# Side-chain swaps in a minibinder against a MarR family regulator

Our target was a MarR family winged helix-turn-helix transcriptional regulator from Microbacterium.

The target sequence: MMHAYPFLSNGGAILNTNTDAAEQFAHVADLIVDIAREMRLRSGVDAPGVPLNQTQSQVMRFVHSCPDSSVSEIALAVGIKRTNVSSALQDLRELGYVTTAPDPRDGRAIRVRPTALADRTIAQLGRAWAGTLQEAWDAVEHGRDDIAAAESVLAALMQGLRATRHDGPGTPH

The starting binder: MKYTKADLRELMEEFARQNPDHAEHARDIFEDSVEAADNDEEAANDFLFDMDAYFGDDFVDFFKRYQ

This is the structural model for those sequences.
Amino acid sequence: MMHAYPFLSNGGAILNTNTDAAEQFAHVADLIVDIAREMRLRSGVDAPGVPLNQTQSQVMRFVHSCPDSSVSEIALAVGIKRTNVSSALQDLRELGYVTTAPDPRDGRAIRVRPTALADRTIAQLGRAWAGTLQEAWDAVEHGRDDIAAAESVLAALMQGLRATRHDGPGTPH
Amino acid sequence: MKYTKADLRELMEEFARQNPDHAEHARDIFEDSVEAADNDEEAANDFLFDMDAYFGDDFVDFFKRYQ
């Protein structure tokens, strides 16, 4: 009895609620994209002495998260042309961030691994990014526990994005 | 300095001839990098990287002599 009554949508209110929820997810998506862009624009300033451009950094971060990946797997995951991955890997090898070797399990493939320098550089970038976000956070009004809630929500979204992924080698091992 | 796909094939075949134990993998690399590339510049970039990354000094020493 009561189940039918509480579930009935009265026209505009339910449609407005669905529209409001869709608009809210669109706004959240826009914010995620804009924040990522802001972080990218600041990475040269906030982490001086890291000699990597954006493509090199993306490739290095993927290799760090997914060691022993092939050139093709990196290209797919990062979303850039294979030749641009090859160029970035050449530079990263010369700078000491990655190594390459034949895959002993599959004699036809190469594998790309991070070095200790890559590990340290990732940590340095993480500290710089944390500093950037802390400074921005301190400049605005917020609740005491809002950053913990934001972390929890973003982690849940990231987990959901990974769980619904159809292709790609971006899953950490 | 500037290699065409035909030049890269000649390079691959000479490497394979001088290094017969590597010939099958060198041909695989050529097919995966050169034949799939959109143009000569991409082909050379991908092939030379893959050969260096896979064979290391065996390719580097060969390539110095070849140039």

Nothing here was measured at the bench; all structures and binding outcomes are computational, predicted by a model.

## p.Tyr54Leu

We began on the binder's third helix. Tyr54 lay against the target's Pro102, Gly107, Arg108, Ala109 and Ile110, and hydrogen-bonded to the Gly107 backbone. The swap to leucine was predicted to bind more loosely than the starting design, which we kept.

The model could not place this variant reliably. Leucine has neither the broad ring nor the hydroxyl, and in this setting the binder may have needed them.

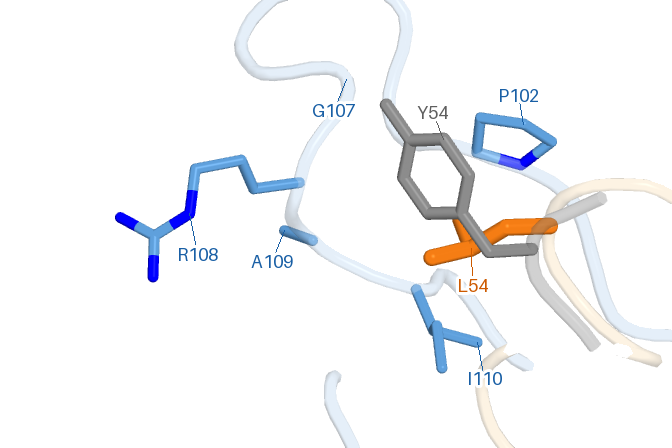
The p.Tyr54Leu swap beside target Pro102, Gly107, Arg108, Ala109 and Ile110, with the old side chain gray, the new one orange and target residues blue. The close-ups each come from a single predicted structure, whose polar contacts are dashed; the text goes by what most predictions agree on, which may be fewer bonds.

## p.Lys5Leu

Lys5, on the binder's first helix, had no lasting contact with the target. We compared the leucine variant with the starting design, and its predicted binding was worse.

No dependable pose emerged, and the contacts offered no explanation. We set it aside.

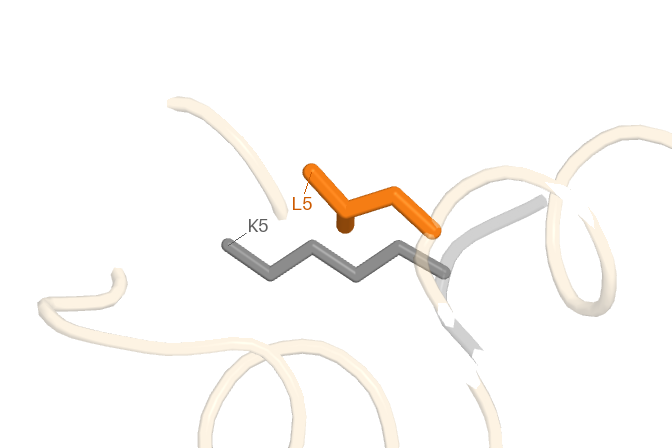
The p.Lys5Leu swap, with no target residue near enough to draw.

## p.Ala53Met

Back on helix 3, Ala53 rested against the target's Thr100 and Ile110 and made a backbone hydrogen bond to Thr100. Methionine here compromised predicted affinity, so the starting design stayed.

Again the binding pose was uncertain. Perhaps such a long side chain was hard to accommodate where a methyl group had sat close to the target's strands.

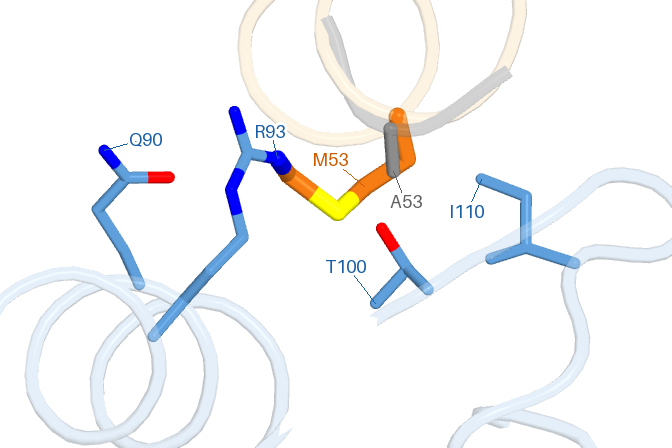
The p.Ala53Met swap near target Gln90, Arg93, Thr100 and Ile110.

## p.Ala43Leu + p.Ala53Val + p.Tyr54Leu

Next came three swaps together on helix 3. Ala43 had no regular partner on the target, Ala53 touched target Thr100 and Ile110, and Tyr54 covered Pro102 and the stretch from Gly107 to Ile110. The model flagged the combination as probably tighter than the start, and it became the best design so far.

Leu43 made no steady contact either. Val53 touched target Thr100, Ala101 and Ile110, while Leu54 touched Pro102, Arg108 and Ile110. Both earlier hydrogen bonds were gone, so a better nonpolar fit may have compensated. Notice that Leu54 alone had been unfavorable: its effect evidently depended on its company, and we could not credit any single swap.

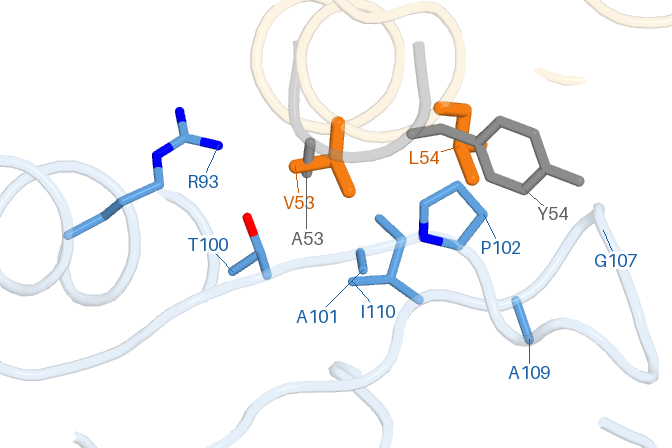
The p.Ala53Val and p.Tyr54Leu swaps near target Thr100, Ala101, Pro102 and Ile110.

## p.Lys5Leu

We then returned to binder Lys5, still without a steady target contact, and tried leucine in the new background. Against the best design so far, its computed binding was judged better, and we carried it forward.

Leu5 did not engage the target either. Leucine favors helices, so an effect on the binder's own fold was conceivable, but the contacts could not explain why the same swap went opposite ways in two backgrounds.

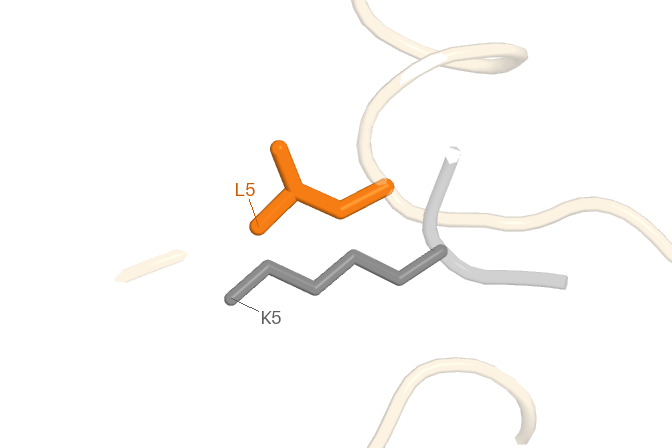
The p.Lys5Leu swap, with no target residue within drawing range.

## p.Glu42Ala

Glu42, on the binder's third helix, formed a salt bridge with target Lys81 and leaned on Thr83. Trimming it to alanine severely weakened predicted affinity, and we kept glutamate.

The model found no convincing pose. Alanine removed both charge and reach, and either loss could have mattered.

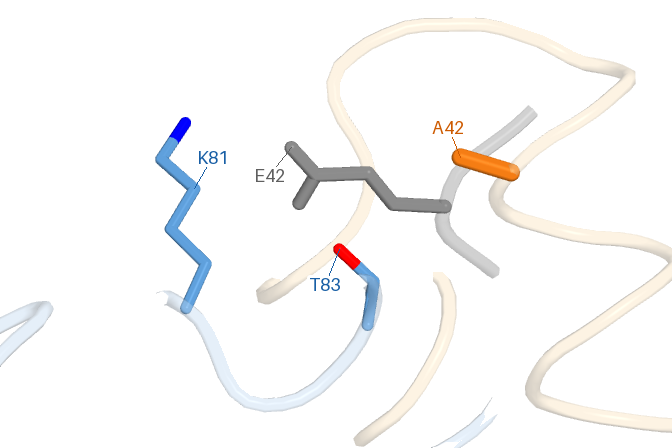
The p.Glu42Ala swap beside target Lys81 and Thr83.

## p.Asp32Trp + p.Glu42His + p.Asp46Gln

This variant replaced three binder acids. Asp32, on helix 2, paired with target Arg108, and Glu42 paired with Lys81. Asp46, on helix 3, paired with Arg82 and hydrogen-bonded to Thr83 and Ser86. The model flagged the trio as probably far looser than the best design so far, and it was dropped.

It had no trustworthy pose. Removing three negative charges opposite a positive surface was a plausible cause, although we could not divide the blame.

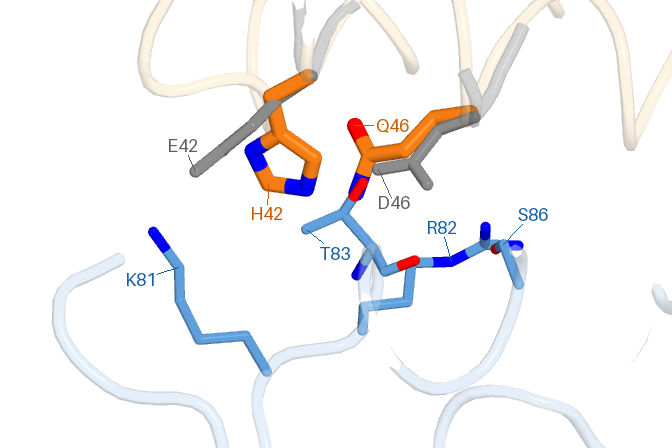
The p.Glu42His and p.Asp46Gln swaps, overlaid on the earlier design's pose, near target Lys81, Arg82, Thr83 and Ser86.

## p.Gly56Gln

Gly56 sat in the binder loop after helix 3, with no consistent target contact. The glutamine variant was judged to bind better in the model, and it became the best design so far.

Gln56 only grazed the target's Pro102. That may have helped, as might restraining a flexible glycine position, but so light a touch was an incomplete explanation.

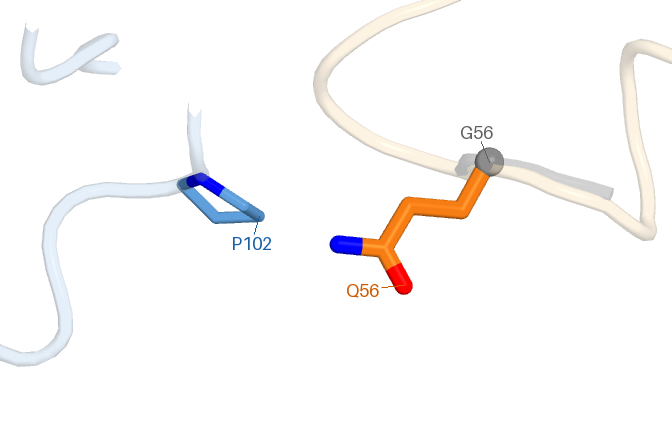
The p.Gly56Gln swap beside target Pro102.

## p.His25Asn

On the binder's second helix, His25 lay against target Gly107 and hydrogen-bonded to its backbone. Asparagine sharply reduced predicted affinity, so histidine stayed.

Asn25 touched target Arg108 instead. Elsewhere, binder Asp32 lost its salt bridge to Arg108, and binder Asp46 lost its hydrogen bond to target Thr83. The smaller side chain apparently could not hold the target's loop in the same way, and the disturbance seemed to spread.

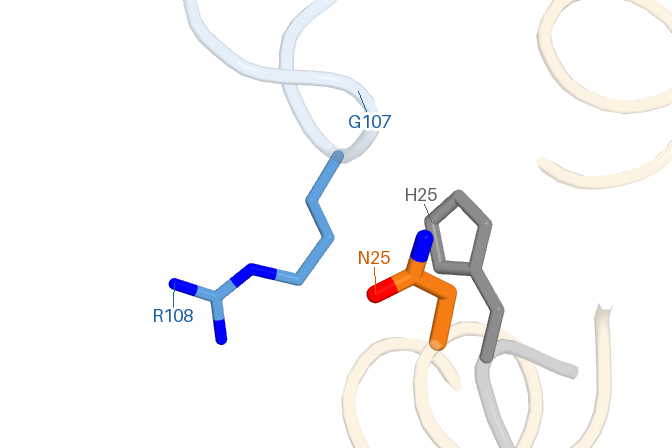
The p.His25Asn swap near target Gly107 and Arg108.

## p.Asp52Tyr

Asp52, on binder helix 3, made a salt bridge with the target's Arg93. The tyrosine variant was expected to bind much more loosely than the best design so far, and we left it behind.

No reliable complex was predicted. An aromatic ring can stack on arginine, but here it seemed a poor substitute for a compact negative charge.

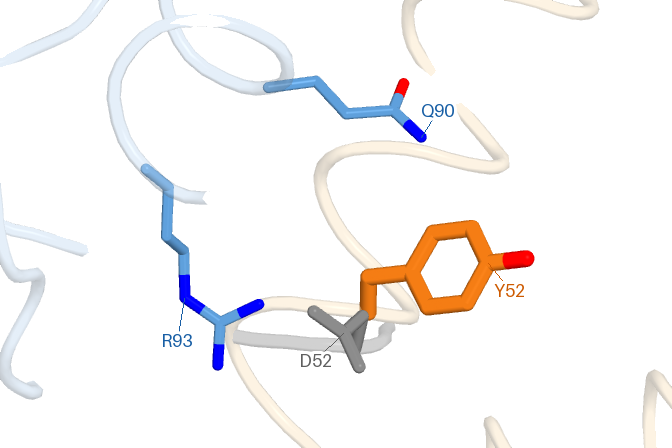
The p.Asp52Tyr swap near target Gln90 and Arg93.

## p.Glu42Phe

We came back to binder Glu42, the partner of target Lys81 and Thr83, this time with phenylalanine. Its predicted binding was far worse than that of the best design so far, which stood.

The pose was again unresolved. A large side chain had done no better than a small one, which pointed toward the missing charge.

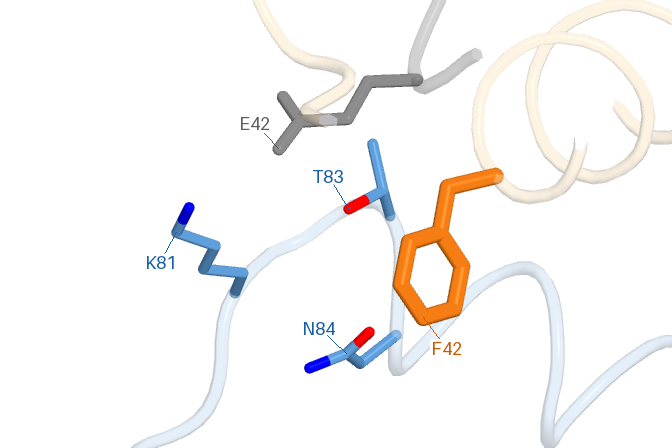
The p.Glu42Phe swap near target Lys81, Thr83 and Asn84.

## p.Glu42Gln

Now consider glutamine, nearly the same shape as the Glu42 that bridged to target Lys81 and touched Thr83, but neutral. This swap heavily compromised computed affinity and was not kept.

Gln42 still touched Thr83, but the salt bridge was gone. Binder His25 also shifted from target Gly107 to Arg108, losing its hydrogen bond. This was our cleanest evidence that the charge itself mattered.

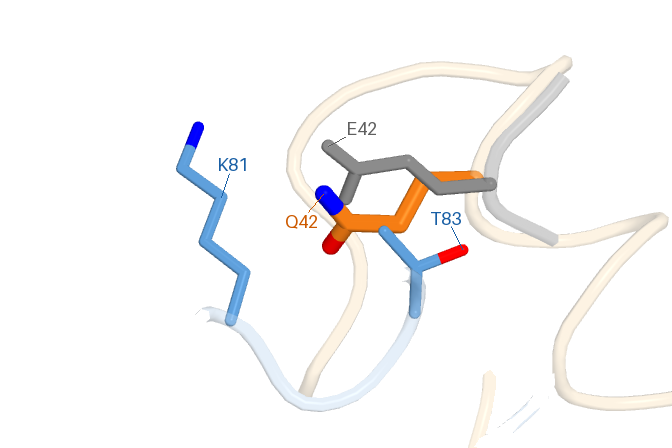
The p.Glu42Gln swap beside target Lys81 and Thr83.

## p.Leu54Tyr

Binder Leu54 nestled against target Pro102, Arg108 and Ile110, and this variant restored the original tyrosine. Its predicted binding came out far looser than that of the best design so far, so leucine remained.

The model could not settle on a pose. Remember that tyrosine had been preferred in the starting design. With Val53 next door and the other swaps in place, the helix may have sat differently, leaving less room for a ring.

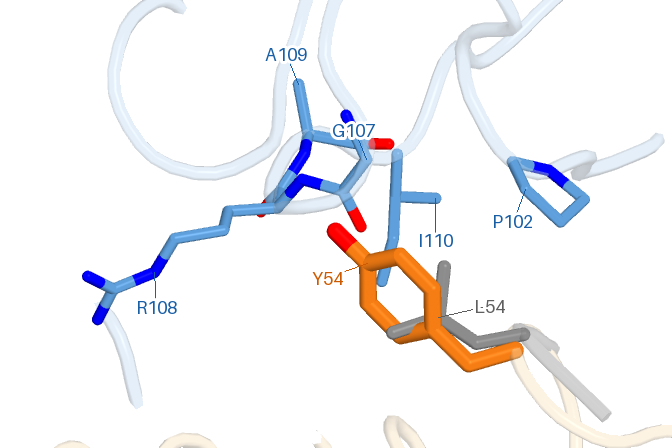
The p.Leu54Tyr swap near target Pro102, Gly107, Arg108, Ala109 and Ile110.

## p.Phe49Thr

Phe49, on binder helix 3, reached across target Ser86, Leu89, Gln90 and Ile110. We compared the threonine variant with the best design so far, and its modelled binding was much worse. Phenylalanine stayed.

No credible pose appeared. The ring had spanned a target helix and strand, and a small polar side chain probably left that space unfilled.

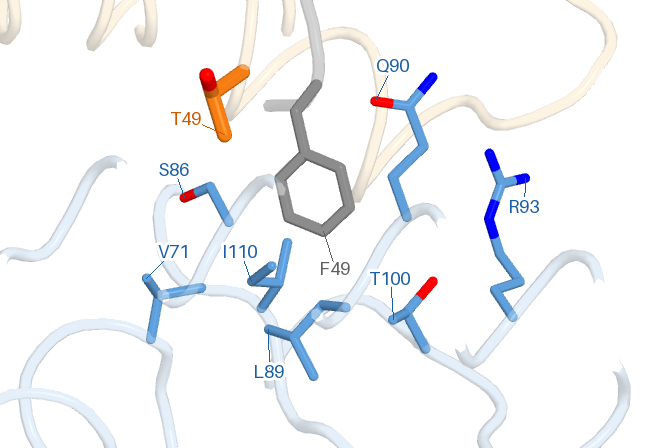
The p.Phe49Thr swap near target Ser86, Leu89, Gln90 and Ile110.

## p.Asp28Ser

Asp28, on binder helix 2, lay against target Arg108 and formed a salt bridge with it. Serine lowered predicted affinity, and we kept aspartate.

Ser28 still hydrogen-bonded to Arg108, but binder His25 lost its hold on target Gly107. A neutral hydrogen bond seemed only a partial replacement for the charged pair.

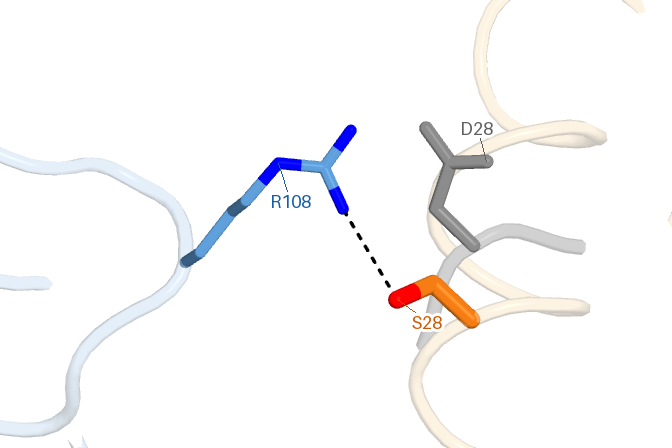
The p.Asp28Ser swap beside target Arg108.

## p.Glu42Val

Here binder Glu42, with its bridge to target Lys81 and its contact with Thr83, became valine. The model flagged the variant as probably looser than the best design so far, and it was not adopted.

Val42 kept the Thr83 contact without the bridge. Binder His25 slipped from target Gly107 to Arg108, and binder Asp32 lost its pairing with that arginine. The missing charge again fitted, though the contacts did not reveal why valine cost less than the other replacements.

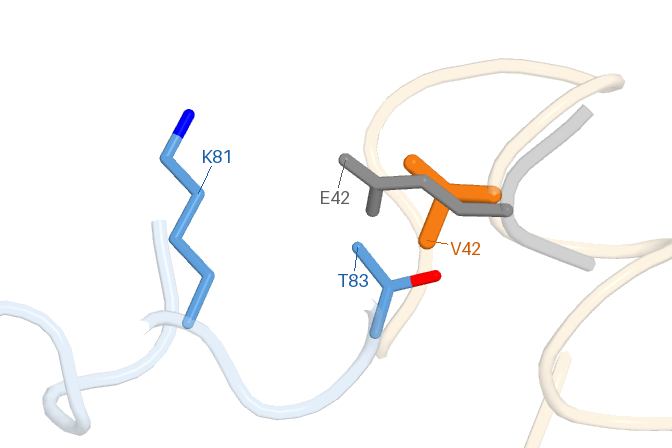
The p.Glu42Val swap beside target Lys81 and Thr83.

## p.Leu54Phe

Binder Leu54, still against target Pro102, Arg108 and Ile110, was then swapped for phenylalanine. Predicted binding was judged far worse than in the best design so far, and leucine stayed.

Phe54 kept those contacts and added target Ala109. However, binder His25 moved from target Gly107 to Arg108, and binder Asp32 lost its salt bridge. As with tyrosine, a ring seemed too bulky in this background, so touching more of the target did not guarantee a better fit.

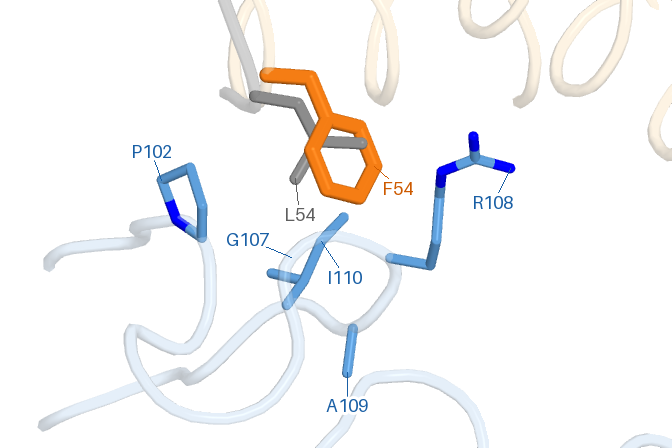
The p.Leu54Phe swap near target Pro102, Gly107, Arg108, Ala109 and Ile110.

## p.Asp50Tyr

Asp50, on binder helix 3, formed a salt bridge with target Arg82 and touched Ile110. Tyrosine boosted predicted affinity, and we carried it forward.

Tyr50 packed against target Val71, Arg82 and Ile110. Binder Ser33 and Ala36 gained contacts with Arg82, and binder Glu42 gained a hydrogen bond to target Thr83, while binder Asn45 lost its bonds to target Thr83 and Ser87. Why could this acid be spared? Probably because binder Asp46 still paired with Arg82, leaving the ring free to cover nearby nonpolar surface.

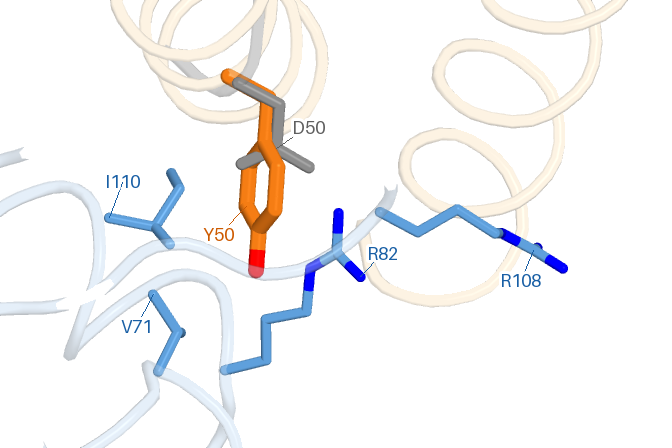
The p.Asp50Tyr swap near target Val71, Arg82, Arg108 and Ile110.

## What the predictions favored

That variant was the best overall, with a confidently modelled interface and predicted binding far better than the start. It carried p.Lys5Leu + p.Ala43Leu + p.Asp50Tyr + p.Ala53Val + p.Tyr54Leu + p.Gly56Gln.

The final binder: MKYTLADLRELMEEFARQNPDHAEHARDIFEDSVEAADNDEELANDFLFYMDVLFQDDFVDFFKRYQ

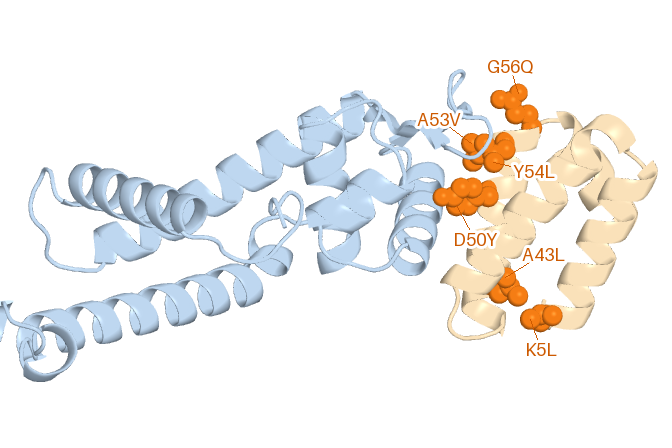
The final complex, with the target pale blue, the binder pale orange and side chains that differ from the start as orange spheres.

So what did this target want? The predictions favored acids facing its basic residues: binder Glu42 for Lys81, Asp52 for Arg93, and Asp28 for Arg108. Binder Asp32 and Asp46 also bridged to target Arg108 and Arg82, though neither was changed alone. Histidine at binder position 25 suited the backbone of target Gly107.

Around the target's Ile110, the predictions favored nonpolar packing of the right size: aromatic rings at binder positions 49 and 50, and the smaller valine and leucine together at 53 and 54. Glutamine at 56 helped at the edge, while the leucines at 5 and 43 had no clear interface role.

The predictions argued against neutralizing an acid that was a target residue's only charged partner, shrinking binder His25 or Phe49, putting methionine at 53, or placing a ring at 54 once the neighboring swaps were in. They also cautioned against judging a swap in only one background, since leucine at both 5 and 54 fared differently as the rest of the binder changed.